# Tuning an antibody against Thioredoxin-T

The target is the thioredoxin domain of Thioredoxin-T from Drosophila melanogaster.

Target sequence: VYPVRNKDDLDQQLILAEDKLVVIDFYADWCGPCKIIAPKLDELAHEYSDRVVVLKVNVDENEDITVEYNVNSMPTFVFIKGGNVLELFVGCNSDKLAKLMEKHAG

Starting antibody Fv, with each chain numbered sequentially: VH: QVQLVQSGAEVKKPGASVKVSCKASGYDFNDYIINWMRQAPGQGLEWMGWIVPSFDLPKYADKFQGRVTFTLDTSISTAYMELSRLRSDDTAVYYCARANADGTYFPYWGQGTLVTVSS VL: DVVMTQSPLSLPVTLGQPASISCRSSQSLKTKLGINLLHWYLQKPGQSPQLLIYKASNRFSGVPDRFSGSGSGTDFTLKISRVEAEDVGVYYCMQSLHEPPTFGQGTKLEIK

This is the structural model for those sequences.
């Protein structure tokens, strides 16, 4: 899972992803559910590495990105393909995260 | 609507164990963390720990490590707290509470379960 | 652990008058983004705690607008603009920035 440094870095990663699904994990260090689901996200990132680019954004370090995507709760997973937001998913339900990854990766 | 319903009051002797249930309804049980708190008579609130239903993963406050166990039965949307080797100062009302998505505050609480430990 | 200190511990109030409760923390409760992880609960007699205010100043759904929260960092205030009989109970602040989450000792509001 790639830690996004700033808005320019995010824009670069979105371009480099080309046709692949991009999943952005919006998190904070004070968010317990964020820390708990992170290992599952790492697992899914490895499993789908041929079709999915997984990024993470620390909301405390990237306010501009966080506002741009209208993230109001953590964790939030934003699913993007071809520069278009497909869906947002909020929370730490790992089964739902896995199902959404499979749904959009194709 | 979100609701947490706890098991009834218990009277125990020192050295025994107690298991309190917390049945959740009105939401997907796996979406939110369940916290456990207690309140001794005439005292304030004390955090005991939490459990993440989608991972079946508990975290315990240091004070209770080794004496408390959090478990789940997701098929009936129920969380359990078991406290062992009870002492008289474990007499308290025990609460379960559902956290918000980021885990930082507790919008929904069970009604409480009084556990009395007396010799 | 972060120590949460409430003042006053006992608060007798005449119906219809304002009330104010202070909560101080031993460490800052403010995130780098400026979010204050300080929350207020009311425990009415014989009931479980109920959420009033989250993240310092946000009223929870269904909470009357006579309740307001303010403050930042280490100093926070809960205000009731006009106390009603249903407001009787014990008010707790709670911090959740630092593990473990900790509560204030409570402020008992009574009608005199």
């Amino acid at each position: 899972v790639y830690p996004v440094r700033n808005k320019d870095d995010l824009d670069q990663q979105l371009i480099l992803a080309e046709d692949k699904l991009v999943v952005i994990d919006f998190y904070a260090d004070w968010c317990g559910p964020c820390k708990i689901i992170a290992p599952k996200l790492d697992e899914l990132a490895h499993e789908y590495s041929d079709r999915v680019v997984v990024l993470k954004v620390n909301v405390d370090e990237n306010e501009d990105i966080t506002v741009e995507y209208n993230v109001n709760s953590m964790p939030t997973f934003v699913f993007i393909k071809g520069g278009n937001v497909l869906e947002l998913f909020v929370g730490c339900n790992s089964d739902k995260l896995a199902k959404l990854m499979e749904k959009h990766a194709g | 609507q979100v609701q947490l319903v706890q098991s009834g009051a218990e009277v125990k002797k020192p050295g025994a164990s107690v298991k309190v249930s917390c049945k959740a309804s009105g939401y997907d049980f796996n979406d939110y963390i369940i916290n456990w708190m207690r309140q001794a008579p005439g005292q304030g609130l004390e955090w005991m720990g939490w459990i993440v239903p989608s991972f079946d993963l508990p975290k315990y406050a240091d004070k209770f490590q080794g004496r408390v166990t959090f478990t789940l039965d997701t098929s009936i949307s129920t969380a359990y707290m078991e406290l062992s080797r009870l002492r008289s100062d474990d007499t308290a009302v025990y609460y379960c509470a559902r956290a918000n998505a980021d885990g930082t505050y507790f919008p929904y609480w069970g009604q409480g379960t009084l556990v009395t430990v007396s010799s | 652990d972060v120590v949460m200190t409430q003042s006053p511990l006992s608060l007798p109030v005449t119906l219809g008058q304002p009330a104010s409760i202070s909560c101080r923390s031993s460490q800052s409760l403010k995130t780098k983004l400026g979010i204050n992880l300080l929350h207020w609960y009311l425990q009415k007699p014989g009931q479980s705690p109920q959420l009033l205010i989250y993240k310092a100043s946000n009223r929870f759904s269904g909470v009357p607008d006579r309740f307001s929260g303010s403050g930042s960092g280490t100093d926070f205030t809960l205000k009731i603009s006009r106390v009603e009989a249903e407001d009787v109970g014990v008010y707790y602040c709670m911090q959740s920035l630092h593990e473990p989450p900790t509560f204030g000792q409570g402020t008992k509001l009574e009608i005199k």

All structures here are modelled, and every effect on binding is predicted from them, not measured.

## Round 1: Heavy D102Y

For the heavy D102Y variant, binding to the target probably deteriorates sharply. The original aspartate in CDR-H3 rests against target W30 and M74, and its backbone hydrogen-bonds to that of M74. With tyrosine, the complex cannot be modelled reliably, so there are no new contacts to read. The ring may simply be too large for this spot. The starting design remains the baseline.

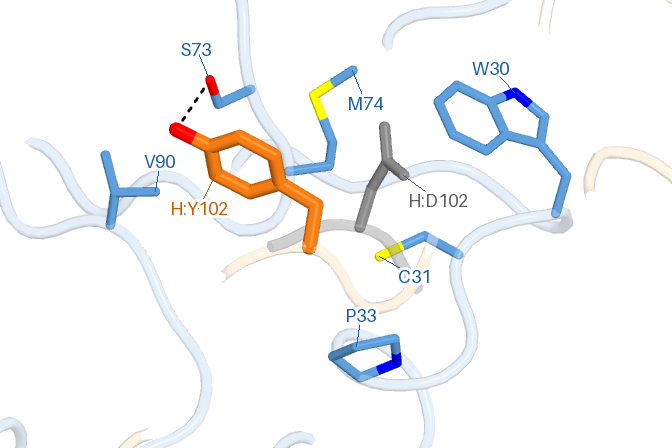
Heavy D102Y near target W30, C31 and M74, with the old side chain in gray, the new one in orange and target residues in blue. Here and below, any dashes link polar atoms that lie close in one sampled model; the text counts only contacts that most of the models share.

## Round 2: Heavy F55L

With heavy F55L, the antibody is expected to bind more tightly. The CDR-H2 phenylalanine lies against target I36, I37, K40 and S94. Leucine keeps only I36 and S94, but the backbone of neighbouring heavy S54 gains a hydrogen bond to target S94. A smaller hydrophobic side chain may let the loop settle more comfortably against these helices. The mutation joins the baseline.

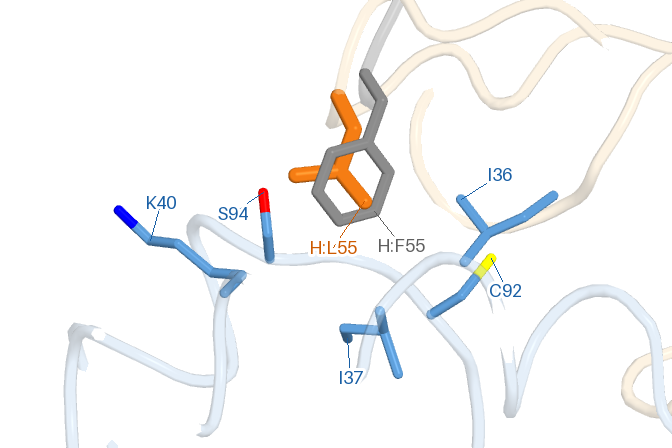
Heavy F55L beside target I36, I37, K40 and S94.

## Round 3: Heavy W50M

Carrying heavy W50M, the antibody forms a predicted interaction that roughly matches the baseline's. Tryptophan in CDR-H2 touches target G32 and I36, while methionine reaches only I36. Heavy K59 also ends up near the similarly positive target K35. Keeping a hydrophobic contact with I36 may be enough here, but without a gain, tryptophan stays.

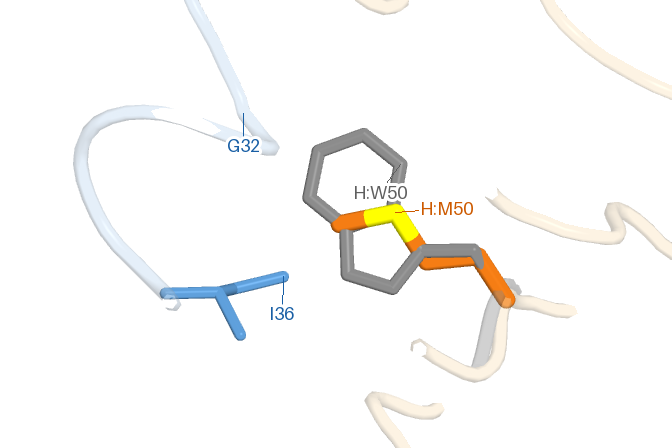
Heavy W50M with target G32 and I36.

## Round 4: Heavy A101D

When heavy A101D is introduced, the modelled complex is about as tight as before. This CDR-H3 alanine only grazes the target, whereas aspartate makes firmer contact with target V90. Meanwhile, heavy S54 loses a hydrogen bond to the backbone of target S94, and light L33 loses touch with target D60. The changes may offset one another, and alanine is retained.

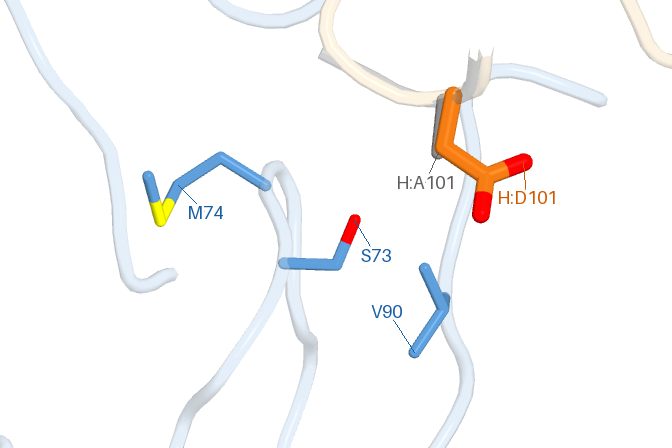
Heavy A101D near target S73, M74 and V90.

## Round 5: Heavy L55I

In models of the complex, the heavy L55I variant binds less favorably than the baseline. Isoleucine keeps leucine's contact with target I36 but gives up S94. Farther away, heavy D102 loses its contact with target W30 and its backbone bond to M74, although light K32 gains a hydrogen bond to the backbone of target D60. The two side chains are the same size, which points to shape as the cause. Leucine stays.

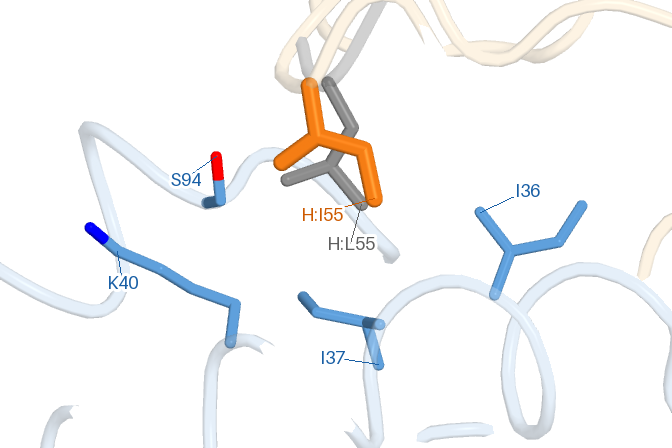
Heavy L55I among target I36, I37, K40 and S94.

## Round 6: Light S96V

The light S96V variant is predicted to bind the target worse. Serine in CDR-L3 brushes target W30, while valine makes no lasting target contact. Heavy D102 again loses its hold on target W30 and the M74 backbone. The bulkier, nonpolar valine may disturb the loops gathered around that tryptophan, and it is not kept.

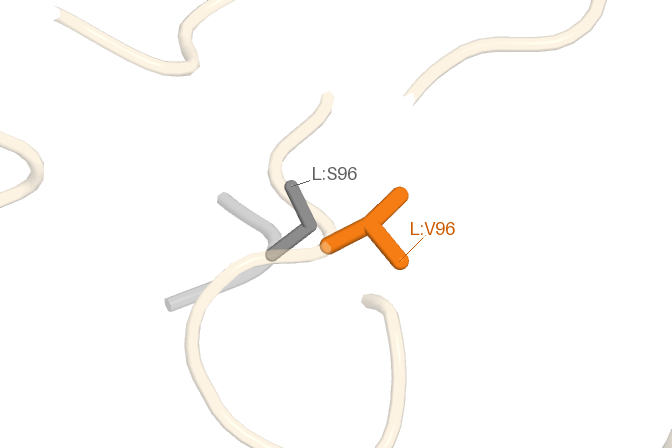
Light S96V, with no target residue close enough to be drawn.

## Round 7: Light T31W

For the light T31W variant, binding probably deteriorates by a wide margin. The CDR-L1 threonine sits against target W30. Tryptophan also reaches target V59, N72, S73 and M74, but the antibody shifts its position. Although CDR-H1 picks up contacts, heavy D28 loses its salt bridge to target K96, and heavy D102 loses target W30 and the M74 backbone bond. The large ring seems to win its contacts at the expense of the overall fit. The baseline stands.

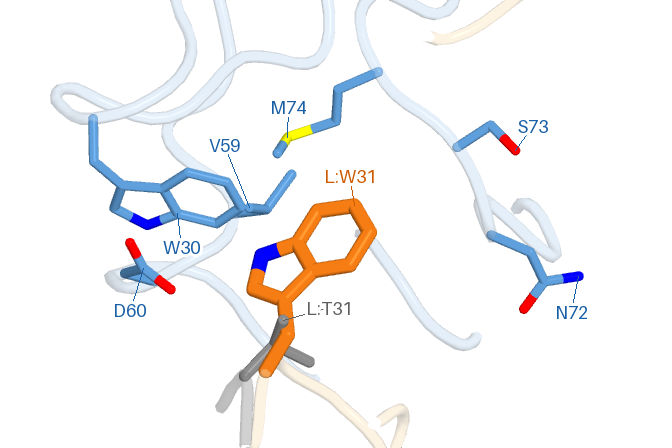
Light T31W with target W30, V59, N72, S73 and M74, the old antibody overlaid on the new pose.

## Round 8: Heavy L55V

With heavy L55V, the antibody is expected to bind about as tightly as the baseline. The shorter valine only skims target I36 and S94, and hydrogen bonds from heavy S54 to target S94 and from heavy D102 to target M74 drop out. The contacts don't explain why these losses are tolerated. Valine branches next to the backbone just as isoleucine does, so branching alone cannot account for round 5. Leucine remains.

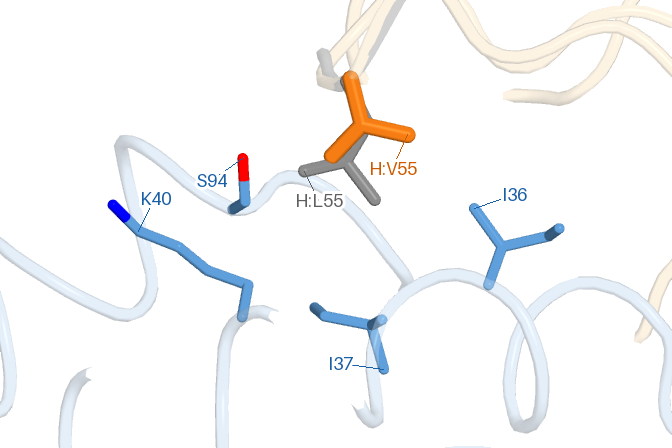
Heavy L55V facing target I36, I37, K40 and S94.

## Round 9: Heavy G103W

Carrying heavy G103W, the antibody forms a weaker predicted interaction than the baseline. Glycine in CDR-H3 hardly reaches target P33, while tryptophan presses against W30, C31 and P33. CDR-H1 gains contacts too, but adjacent heavy D102 loses target W30 and the M74 backbone bond, and heavy S54 loses its backbone bond to target S94. Added bulk appears to displace more useful interactions, so glycine stays.

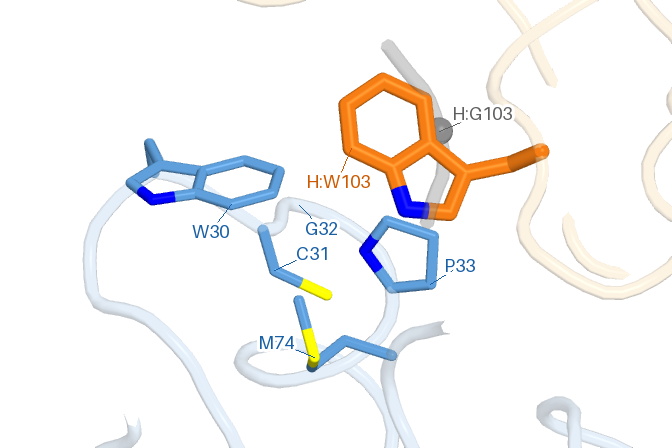
Heavy G103W against target W30, C31 and P33.

## Round 10: Heavy N30R

When heavy N30R is introduced, the computed strength of the complex is essentially no different. The CDR-H1 asparagine has only a glancing contact with target N93. Arginine forms a salt bridge with target D95, while light L33 loses contact with target V59. Pairing charges means pulling them partly out of water, which may cancel the benefit here. The mutation is left behind.

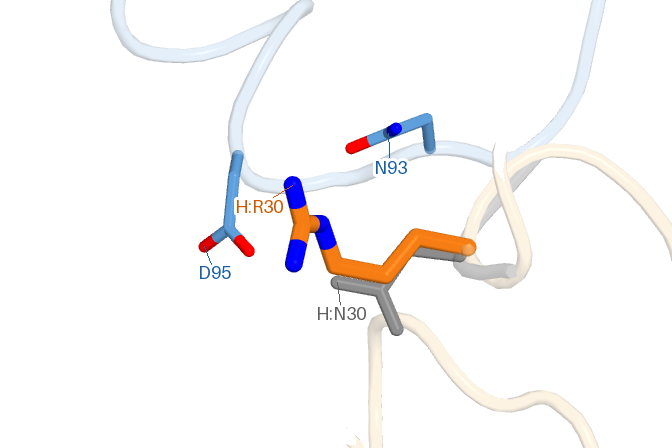
Heavy N30R near target N93 and D95.

## Round 11: Heavy N30E

In the modelled complex, the heavy N30E variant binds less favorably than the baseline. In place of a neutral asparagine grazing target N93, glutamate puts a negative charge close to target D95. No other contacts change, making repulsion the likely cause. The baseline keeps asparagine.

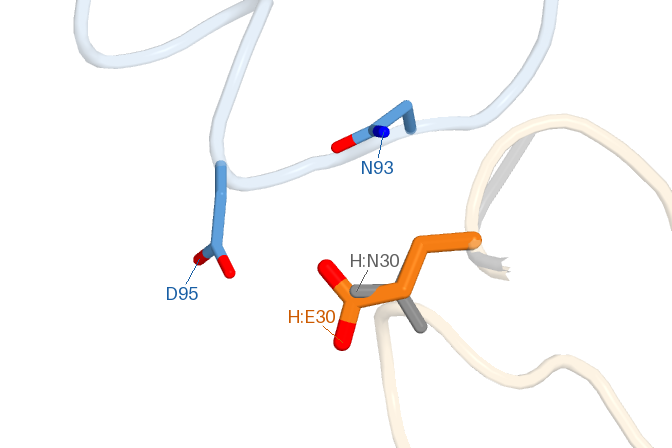
Heavy N30E near target N93 and D95.

## Round 12: Heavy N30Q

The heavy N30Q variant is predicted to bind about as well as the baseline. Like asparagine, glutamine brushes target N93, and it just reaches D95. It is nearly glutamate's shape but uncharged, which supports charge over length as the explanation for round 11. Asparagine again stays.

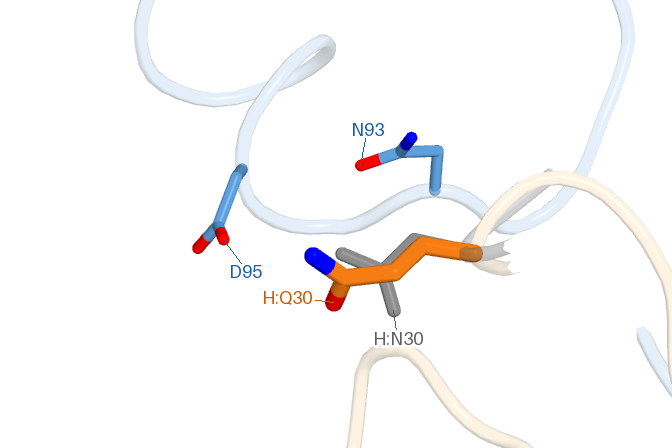
Heavy N30Q near target N93 and D95.

## Round 13: Heavy I34M

For the heavy I34M variant, binding to the target probably weakens. Neither side chain at this CDR-H1 position makes a persistent target contact, so the effect is presumably indirect, perhaps through the packing that supports the loops. Heavy I33 and V52 gain contact with target C92, and heavy W50 with target P33, but heavy D102 loses target W30 and the M74 backbone bond. Isoleucine is retained.

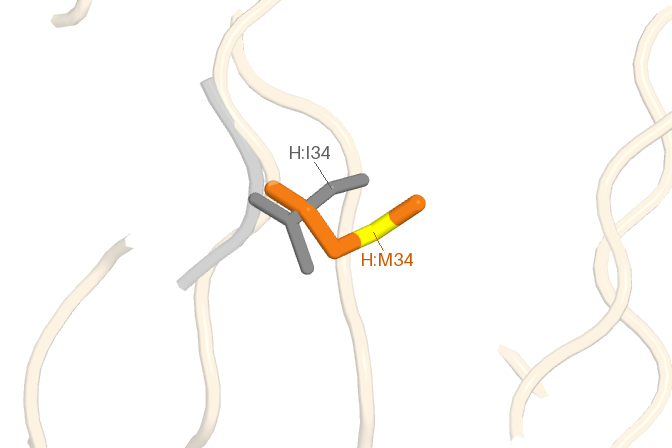
Heavy I34M, with no target residue near enough to show.

## Round 14: Heavy I33V

With heavy I33V, the antibody is expected to bind more tightly. Both isoleucine and valine in this CDR-H1 position rest on target P33, and nothing changes elsewhere, so the contacts don't explain the gain. Possibly a side chain one carbon smaller fits the rigid proline ring more easily. The mutation joins heavy F55L in the baseline.

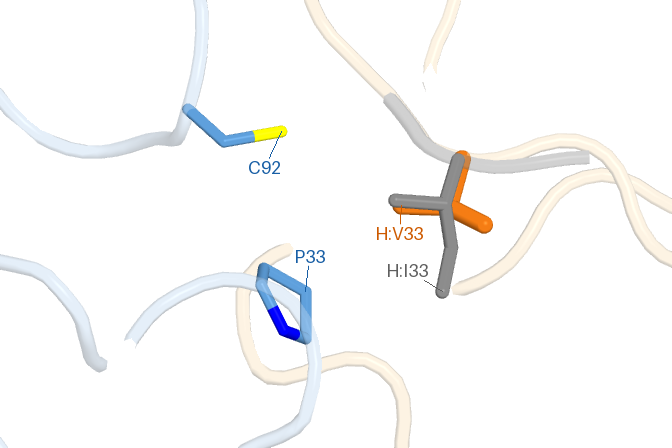
Heavy I33V beside target P33 and C92.

## Round 15: Light T31V

Carrying light T31V, the antibody forms a predicted interaction slightly stronger than the baseline's. Valine replaces threonine's hydroxyl with a methyl group, preserving both the shape and the contact with target W30. Next door, light K32 gains a salt bridge with target E61. The more hydrophobic surface, the new charge pair or both could supply the small benefit. This mutation is carried forward too.

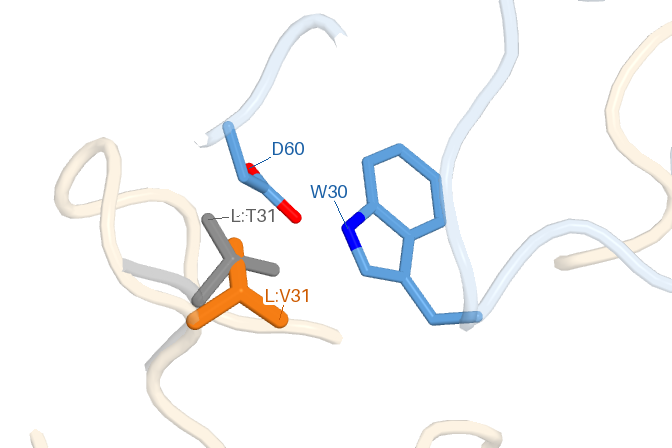
Light T31V with target W30 and D60.

## Round 16: Heavy W50M

When heavy W50M is introduced on the updated baseline, the complex is again predicted to be about as tight. Tryptophan now touches target G32, P33 and I36, and methionine keeps G32 and I36. Heavy L55 gains target I37 and K40, and heavy L57 gains target I36, while light L33 loses target D60. Neighbours in CDR-H2 may compensate for the smaller side chain. Tryptophan stays.

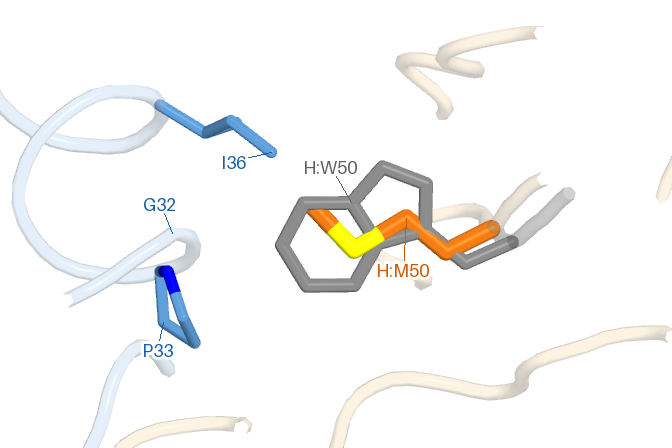
Heavy W50M with target G32, P33 and I36.

## Round 17: Light I35Y

In models of the complex, the light I35Y variant binds less favorably than the baseline. The CDR-L1 isoleucine lightly touches target W30, whereas tyrosine finds no stable partner on the target. The salt bridge from light K32 to target E61 disappears, as does the contact between light L33 and target D60. The ring may unsettle its own loop, outweighing contacts gained by heavy L55 and L57. It is not adopted.

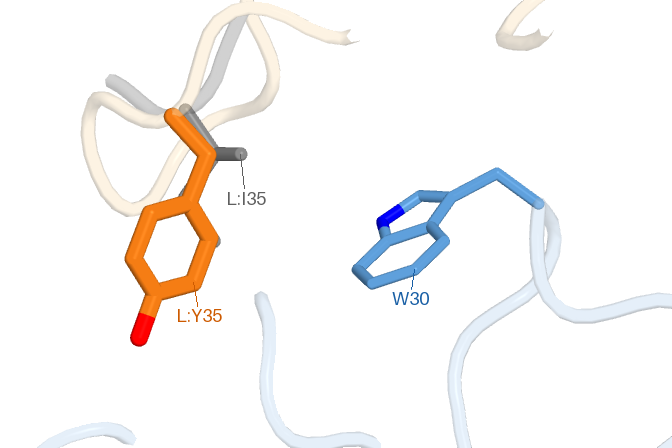
Light I35Y near target W30.

## Round 18: Light V31M

The light V31M variant is predicted to bind the target far worse. Methionine still touches target W30, but across the interface heavy W50 loses target G32 and P33, and heavy S54 loses its backbone bond to target S94. Together with round 7, this suggests that the position has room only for a compact side chain. Valine stays.

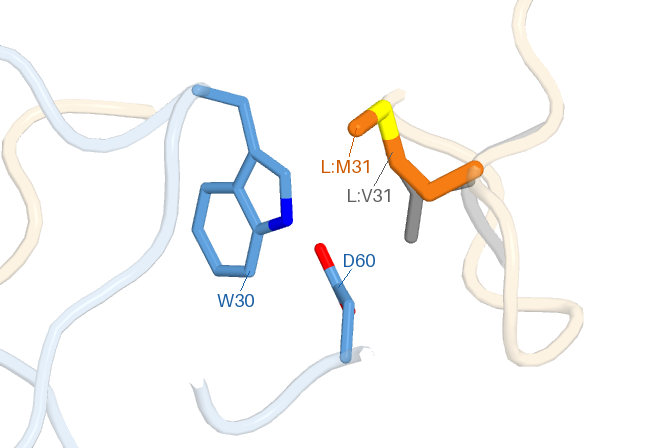
Light V31M with target W30 and D60.

## The final design

The best design combines heavy F55L, heavy I33V and light T31V. It is predicted to bind far better than the starting antibody, and its interface is modelled with confidence.

Final sequence: VH: QVQLVQSGAEVKKPGASVKVSCKASGYDFNDYVINWMRQAPGQGLEWMGWIVPSLDLPKYADKFQGRVTFTLDTSISTAYMELSRLRSDDTAVYYCARANADGTYFPYWGQGTLVTVSS VL: DVVMTQSPLSLPVTLGQPASISCRSSQSLKVKLGINLLHWYLQKPGQSPQLLIYKASNRFSGVPDRFSGSGSGTDFTLKISRVEAEDVGVYYCMQSLHEPPTFGQGTKLEIK

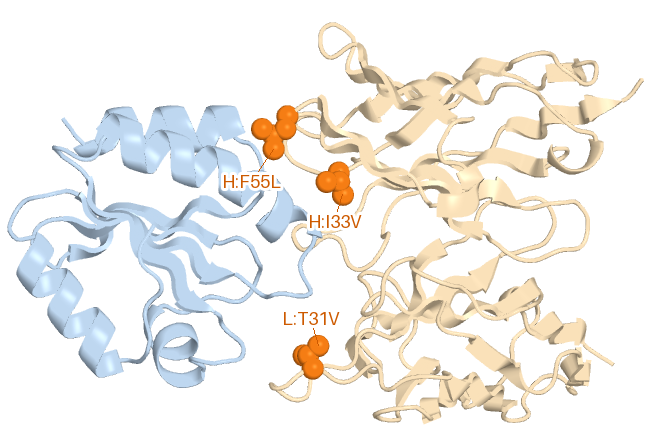
The final complex, with the target in pale blue, the antibody in pale orange and the side chains changed by heavy I33V, heavy F55L and light T31V as orange spheres.

## What this target wants from a binder

The predictions favor a close fit around target W30, supplied by heavy D102 and T104 and light V31, L37 and L97. Light position 31 does best with a small, branched side chain, valine slightly ahead of threonine. Heavy D102 is worth preserving: many variants with weaker predicted binding lose both its W30 contact and its backbone bond to target M74, although round 8 tolerates losing the bond.

Along the target helix bearing P33 and I36, the predictions favor hydrophobic side chains: valine at heavy 33, leucine or valine at heavy 55, and tryptophan or methionine at heavy 50, alongside the unchanged heavy V52.

Polar contacts complete the modelled interface. Heavy D28 and D31 pair with target K96, light K32 pairs with target E61, and heavy S54 hydrogen-bonds to the backbone of target C92 and S94. Heavy 30, near target D95, accepts a neutral amide or arginine but does worse with glutamate.

The predictions argue against added bulk at heavy 102 and 103 and light 31, 35 and 96, and against isoleucine at heavy 55 or methionine at heavy 34. Every predicted gain here comes from a hydrophobic side chain about the same size as, or smaller than, the one it replaces.